The target was the capsular biosynthesis protein from Paracoccaceae, or possibly one domain of it.

Target sequence: MTDARIRLHLPAHMLDNGAARMPQFYRRALEGLSGLGVRVELCHRDIDRLRAGPEGGHLDLVHAAAVGRGQALTLGTAYLDRFFYADPEGIFFESSTMRARFRPDTVPEDRAAEFLADLRAQYVTPRRSRHIQPEAQVAFPGGHIALFLQDLSDPVERARHMTAAEMVEAVLAHRDGRMLVVKPHPRNSGPETEAILRRLTGVPGVQITEANLHDILAGAAVSVSISSSVGLEGMLHGVPAVFFGQSDLHHCAVTVTRPEDWPAALDAALVTRWPFAQFLLWFLRRRNIDARRPFLPKLVERIRAAGCDPAALGLRD

Starting minibinder sequence: MSDKKKKIYNFYIKGRKRPFILTVFDDDESDEDRKDIIKFIYLFFSSRGVKPSDVEVKIETVRN

Modelled complex:
Amino acid sequence: MTDARIRLHLPAHMLDNGAARMPQFYRRALEGLSGLGVRVELCHRDIDRLRAGPEGGHLDLVHAAAVGRGQALTLGTAYLDRFFYADPEGIFFESSTMRARFRPDTVPEDRAAEFLADLRAQYVTPRRSRHIQPEAQVAFPGGHIALFLQDLSDPVERARHMTAAEMVEAVLAHRDGRMLVVKPHPRNSGPETEAILRRLTGVPGVQITEANLHDILAGAAVSVSISSSVGLEGMLHGVPAVFFGQSDLHHCAVTVTRPEDWPAALDAALVTRWPFAQFLLWFLRRRNIDARRPFLPKLVERIRAAGCDPAALGLRD
Amino acid sequence: MSDKKKKIYNFYIKGRKRPFILTVFDDDESDEDRKDIIKFIYLFFSSRGVKPSDVEVKIETVRN
């Protein structure tokens, strides 16, 4: 009999900077599992080794990376710092929610409305995001197209249907008389971003801003991005999202796969009665983990379903 | 047979029978990586109010 453990795999930047960079969700998960009598191991994440196959009877909890096999769950923040993946496939466009079925009629309207109000109190009213936002308040005209550029990363490049430049050109070509408000990502300063900002400078009806995203979203007609979390944050404002990339938010958004589809996508986004409250409850609390609620039973349930022997891990019936 | 050895570092809260957390090092693990994960574990204990003096470490050597 081998020594089966639950192993948490963290990237170097989390381990190098200590607990300050680790989400409290991971700490609470480690504490909960250890309290159940499970042997818990902390590991430096090695994605190639994890993808090579399971090791013995271990169950692997892997930060952020899809590993493509059983005996593993991918952990990560689910767009807002309160919510987390514990997913058998991955996160974002690689999550199991990509292929799930969203049925808004199965989500109780009153509970969904209460949950949306709770999210608005937590994020909209204090103008807070997962990422730090400017304190200064800035007003926008309303009815504008709110376009958000993302930090260029390997997951974003794998998710996109087109480049950010191609997205921007498609939106510039068809604005339906609306102002275009563009927010660059604070960390994205490469040549592509610089070229986009040069292209936008001086264009009538276009405003480049680094304002707080909640100020930009308030009264916007639509949010536009490749796959940004701002699409979900816009739903808190009642703002429909259009994605030019793959996203597990696609169930409650319009996806554009070719630049010429943008005009129809804008029209669809504006005329659809979006079930935002039902979607947010389903996605954030049902498909994912709400870290403000007791979550250990749900995490254990996913571990049991992940193709391990629960008894070998030390999990009781 | 010539094989790699692993060292299991078991971290106990003093007076407890079961390890609270563990980590495993292969023989070829760099000293820097070893120090980083151990430092992280002690910071994790500190965040729970567990002093280093209340942590016991037991090391096991196992073959692959």

All structures and effects on binding described here were computed by prediction, and none was measured in a laboratory.

The first mutant carried L22->F and T23->Y in the binder's second strand, and its computed binding went down sharply from that of the parent, here the starting design. L22 had rested against target R5, R39 and E41 while its backbone paired with V40 and L42, and T23 had hydrogen-bonded to the backbone of target L42. The mutant could not be placed reliably, perhaps because two aromatic rings crowded the paired strands.

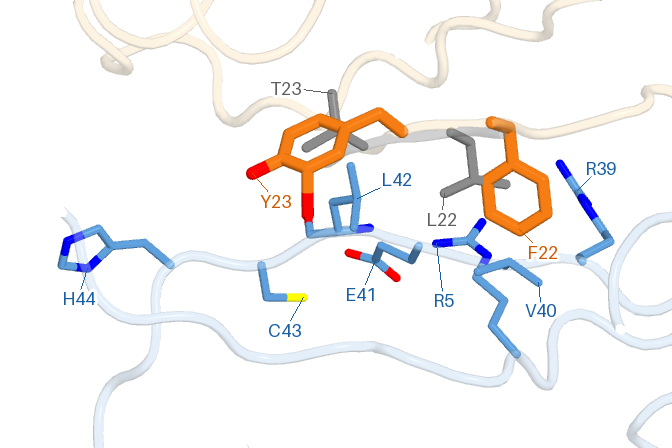
L22->F and T23->Y beside target R5 and R39 to H44, with old side chains in gray, new ones in orange and target residues in blue. Throughout, dashed lines are the polar contacts of just the one model drawn; only those that persist from model to model count as bonds in the text.

In the binder's helix, I37->V with I41->K was predicted to weaken binding greatly. Both isoleucines had touched target L42, and I37 also reached C43 and H44. No dependable complex emerged, but shortening one side chain and charging the other plausibly spoiled the nonpolar cover over that leucine.

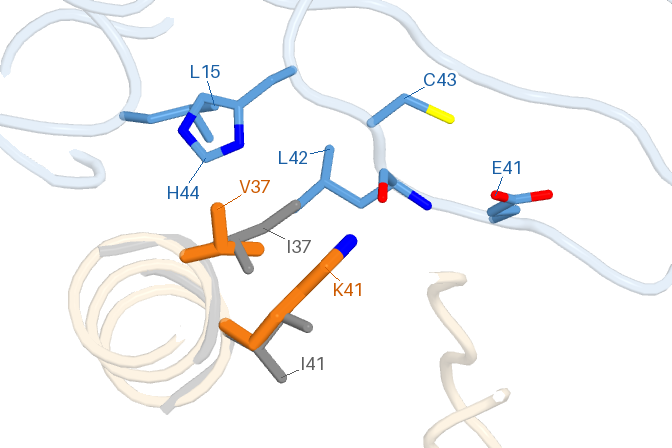
I37->V and I41->K overlaid on the parent's pose, near target L15, L42, C43 and H44.

Combining R18->W in a binder loop with I41->V made predicted affinity fall steeply. In the parent, R18 lay against target G37 and I41 against target L42. The mutant's position was uncertain, so the cost of a bulky ring in the loop could not be separated from that of a smaller helix side chain.

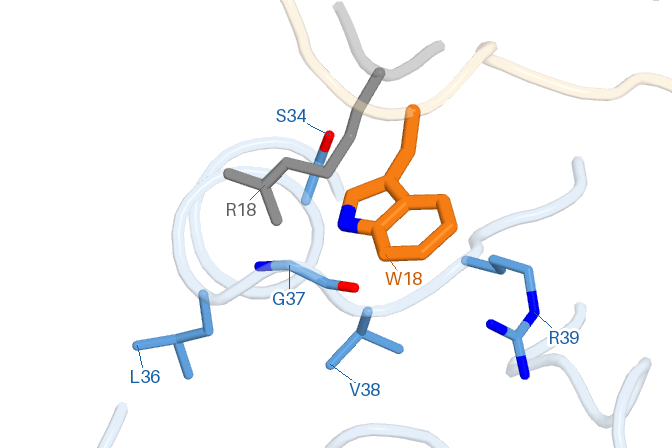
R18->W near target S34, G37 and R39.

With N10->E in the binder's first strand and R48->N in its helix, predicted binding was reduced. N10 had only grazed target R39, whereas R48 had packed against target E31 and formed a salt bridge with it. Asparagine may have been too short to keep that contact, although there was no trustworthy pose in which to check.

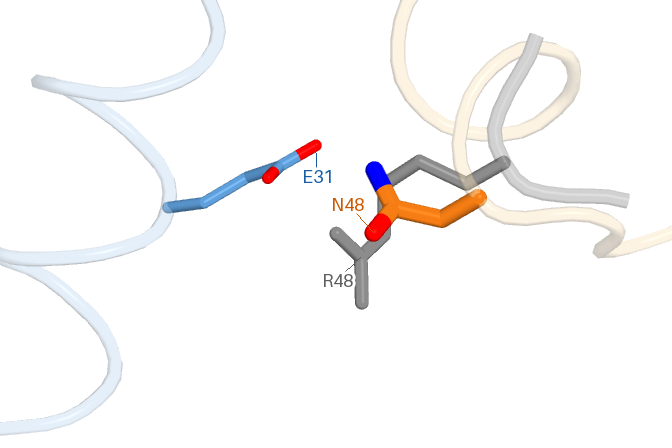
R48->N overlaid on the parent's pose, with target E31.

The pair L22->Y and R48->K was expected to reduce affinity severely. Lysine preserved the positive charge that had faced target E31, while tyrosine put a large ring where leucine had fitted among target R5, R39 and E41. The ring seemed the likelier cause, given the earlier phenylalanine mutant, but the binding mode was unresolved and neither change was tested alone.

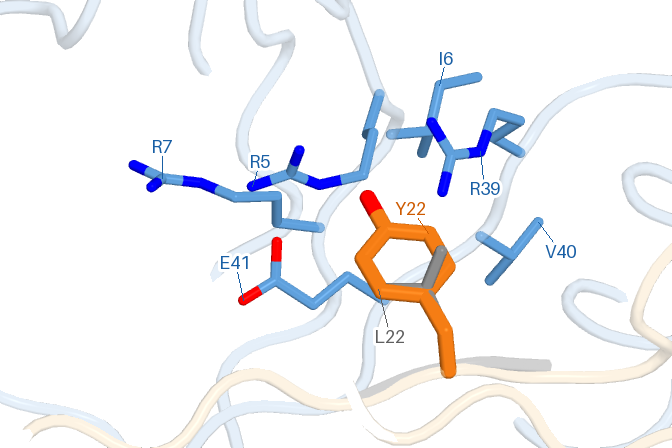
L22->Y overlaid on the parent's pose, near target R5, R39 and E41.

When the helix received L43->N and R48->M, computed binding went up substantially. L43 had packed against target G18, which the asparagine only brushed. M48 still lay against target E31 without the salt bridge, so that charge pair was dispensable in this combination. Methionine may have suited the nonpolar stem of the glutamate, and asparagine the exposed backbone of the target loop, although the contacts did not explain so large a gain. This mutant became the parent.

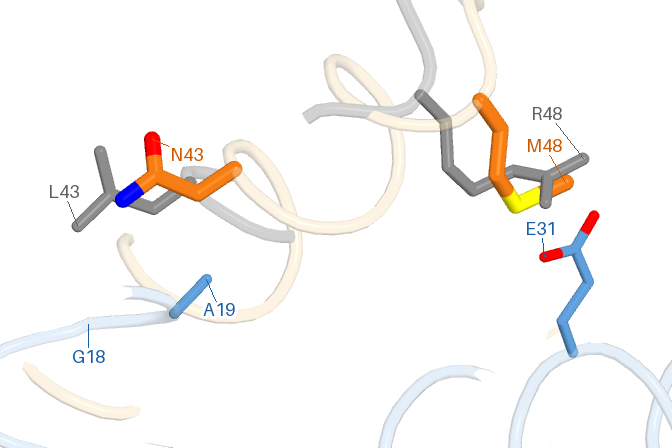
L43->N and R48->M with target G18, A19 and E31.

On this background, F20->I with L22->Y caused a large fall in predicted affinity. Binder F20 had lain across target E31 and S34, with a backbone hydrogen bond to S34, while L22 met target R5 and E41. As with every aromatic replacement of L22, no well-defined complex was obtained, though removing the flat ring at position 20 may also have contributed.

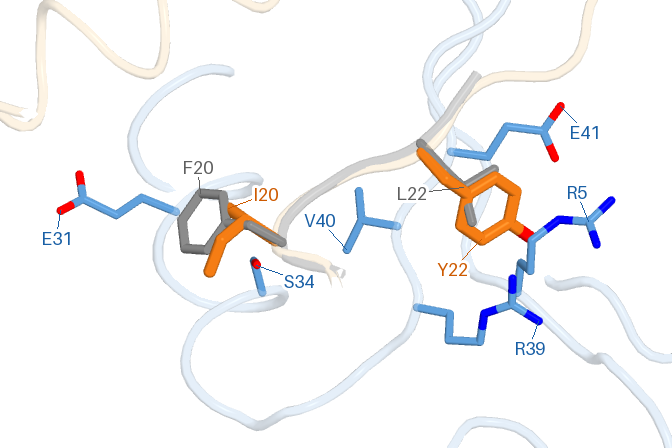
F20->I and L22->Y overlaid on the parent's pose, near target R5, E31, S34 and E41.

The helix changes D33->K and I37->V were predicted to weaken binding markedly. D33 had touched target H44 and made a backbone hydrogen bond with it, and I37 had contacted target L15 and H44. Neither new residue kept a stable contact. Both mutants containing V37 had thus fared poorly, suggesting that valine was too short for this site.

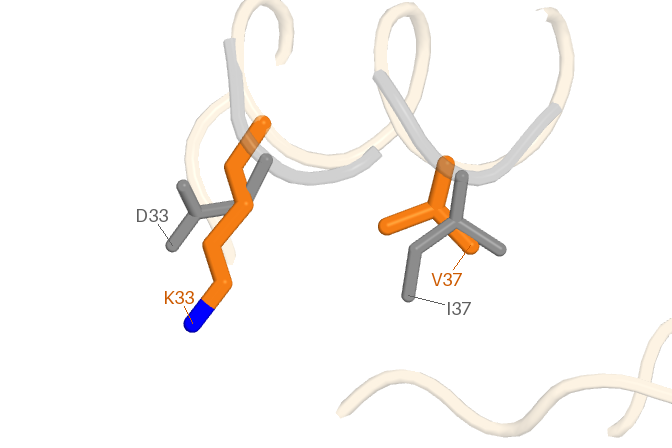
D33->K and I37->V, with the parent binder overlaid on the mutant's pose.

Introducing I37->M and S47->E into the helix was expected to enhance affinity. M37 retained the contacts with target L15 and H44 and added L42 and C43, as might suit a longer, flexible side chain. S47 had lacked a steady partner, but E47 formed a salt bridge with target R27. Elsewhere, binder I21 gained contact with target L42, and binder D36 and K39 engaged target N17, while D33 lost its hydrogen bond. Either change could have supplied the benefit, and both were carried forward in the new parent.

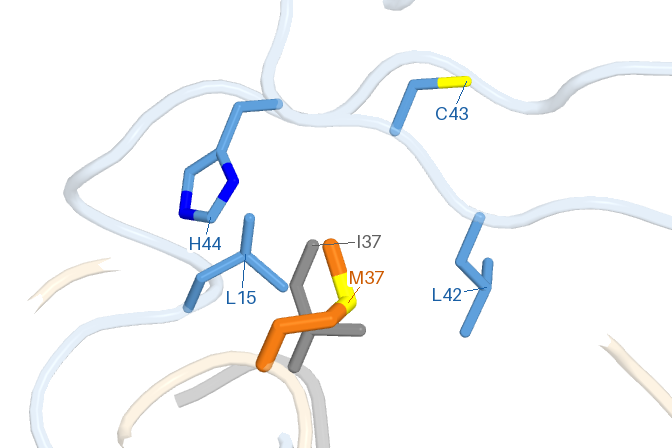
I37->M among target L15, L42, C43 and H44.

After D36->S and K39->L in the helix, predicted binding was essentially unchanged. D36 had sat close to the like charge of target D16 while hydrogen-bonding to the backbone of N17, and serine bonded to D16 instead. Leucine gave up the lysine's contacts with target N17 and G18. Relief of repulsion may have offset these losses, and the parent was retained.

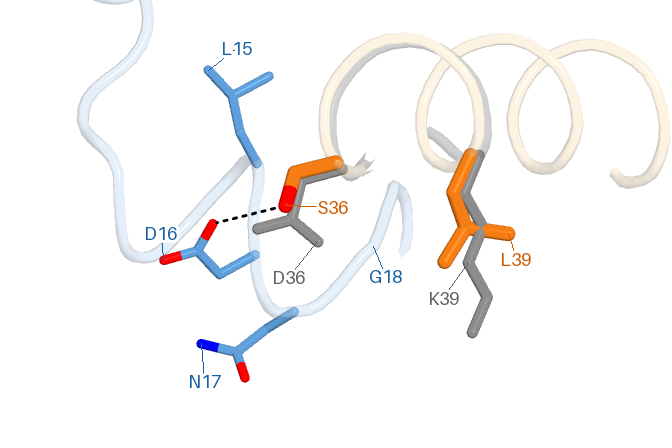
D36->S and K39->L beside target L15 to G18.

Computed binding went down for the mutant bearing L22->S and N43->H. S22 kept the backbone pairing with target V40 and L42 but no longer packed against R5 and E41. H43 rested on target G18 and A19, replacing the hydrogen bond that N43 made to the G18 backbone in this parent, and binder D36 and K39 lost contacts with the same loop. Reduced packing on the strand, a looser hold on the loop, or both could have been responsible.

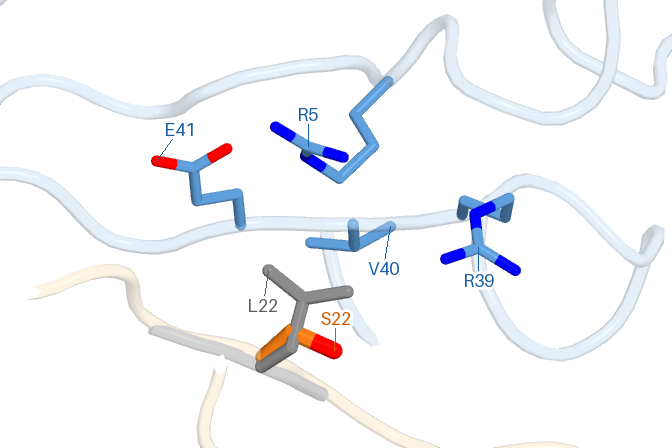
L22->S with target R5, R39, V40 and E41.

With D36->G and M37->F, predicted affinity fell far below the parent's. F37 touched the same target residues as methionine, but G36 had no lasting contact with target D16 or N17. Binder D33, K39 and F40 also lost their packing against target H44, G18 and A20, respectively. Glycine may have destabilized the helix, or the rigid ring may have shifted it.

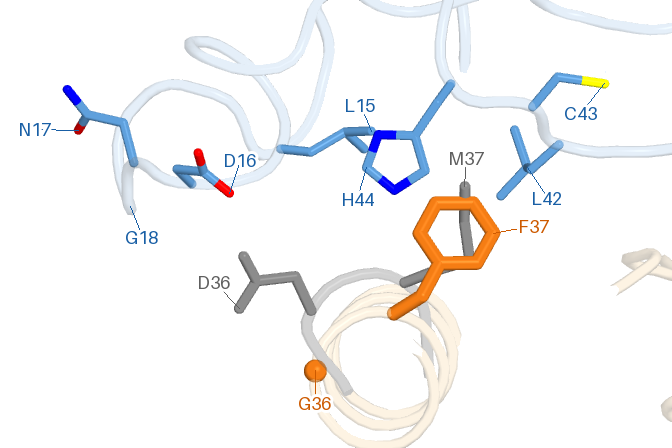
D36->G and M37->F near target L15 to G18 and L42 to H44.

The combination of I21->M in the second strand and D33->T in the helix left computed binding about level. M21 kept the contact with target L42 but not V40, and T33 did not maintain the one with target H44. Binder D36 and K39 also lost interactions with the target loop at D16 and N17. These contacts therefore appeared nonessential, though the changes were not adopted.

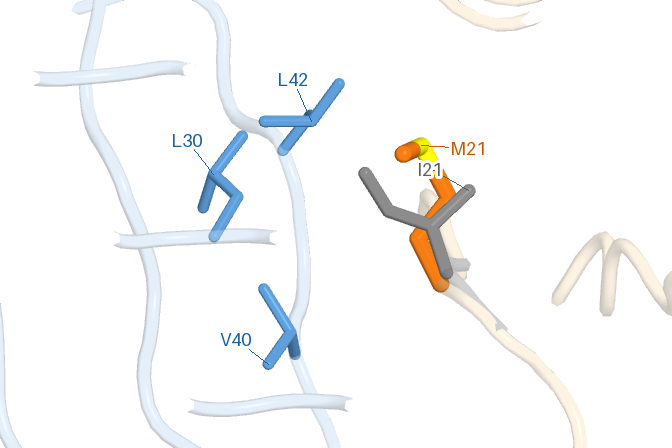
I21->M with target L30, V40 and L42.

For F40->L and F44->L, predicted affinity was roughly the same as the parent's. Binder F40 had spread across target L10, L15, G18 to A20, M22 and L42, and F44 across M22, R27, L30 and E31. The leucines covered less, with L40 meeting target L15, A20, R21 and M22, and L44 only R27. Their nonpolar character and a new salt bridge from binder E47 to target R21 may have compensated. The parent kept its phenylalanines.

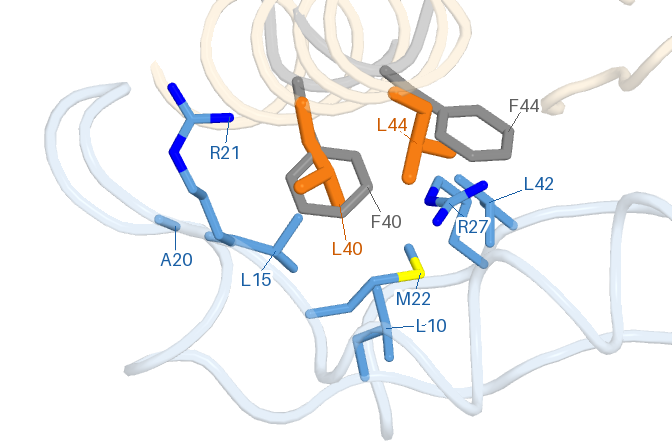
F40->L and F44->L near target L15, A20, R21, M22 and R27.

Pairing R18->M with L22->V was predicted to weaken binding. In the binder loop, M18 settled against target G37, which arginine had only skimmed. V22 preserved the backbone pairing and the contact with target R5 but lost E41, and neighbouring I21 lost target V40. Together with the serine mutant, this suggested that position 22 needed the reach of leucine, although the loop change could not be excluded.

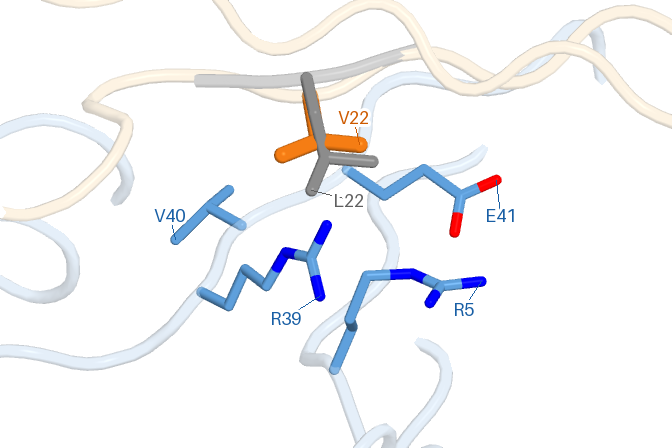
L22->V beside target R5, R39, V40 and E41.

With P19->L and I21->K, predicted binding was greatly reduced. Binder P19, in the loop before the second strand, had made only marginal contact with target S34, whereas I21 lay on target V40 and L42. The mutant had no reliable placement. A charge against those nonpolar residues was probably costly, and losing proline may have loosened the loop.

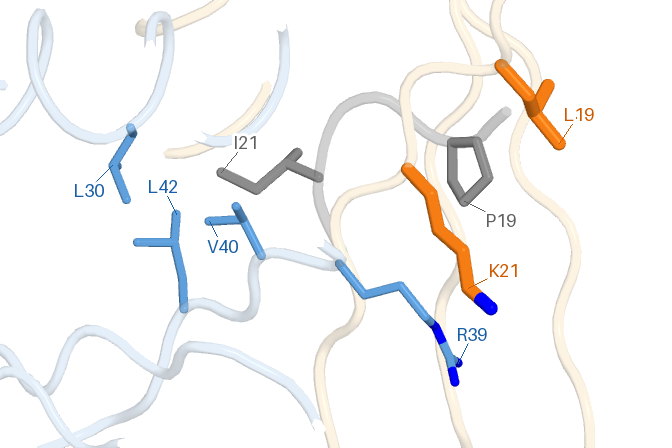
P19->L and I21->K overlaid on the parent's pose, near target L30, V40 and L42.

The best design overall was the parent carrying I37->M, L43->N, S47->E and R48->M. Its interface was modelled with confidence, and its predicted binding was much improved over the start.

Final sequence: MSDKKKKIYNFYIKGRKRPFILTVFDDDESDEDRKDMIKFIYNFFSEMGVKPSDVEVKIETVRN

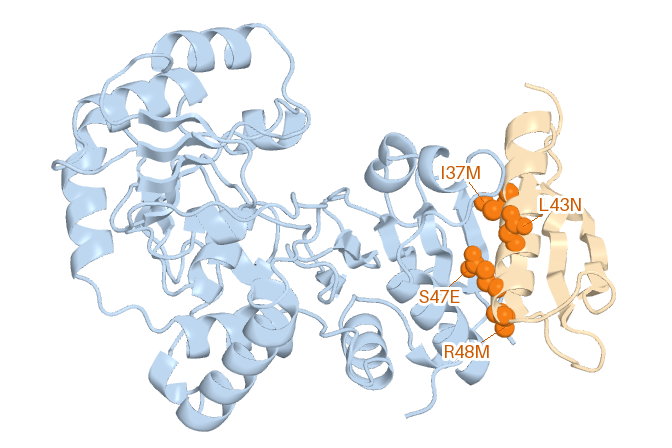
The final complex, with the target in pale blue, the binder in pale orange and side chains differing from the start as orange spheres.

Taken together, the predictions favored a binder that paired a strand with target V40 and L42 and laid a helix alongside it. On the strand, they favored F20 against target E31 and S34, a nonpolar residue at 21 facing target L42, and leucine at 22 against target R5 and E41. On the helix, the preferred design placed M37 and I41 over target L42 and nonpolar residues at 40 and 44, where phenylalanines and leucines served about equally. It also set N43 at the backbone of target G18, E47 opposite target R27, and M48 against target E31. Binder positions 33, 36 and 39 tolerated some substitution.

Because every mutant carried two changes, these preferences for single positions remained inferences. Within that limit, the predictions argued against aromatic or smaller side chains at binder position 22, lysine at 21 or 41, valine at 37, and glycine at 36 combined with phenylalanine at 37.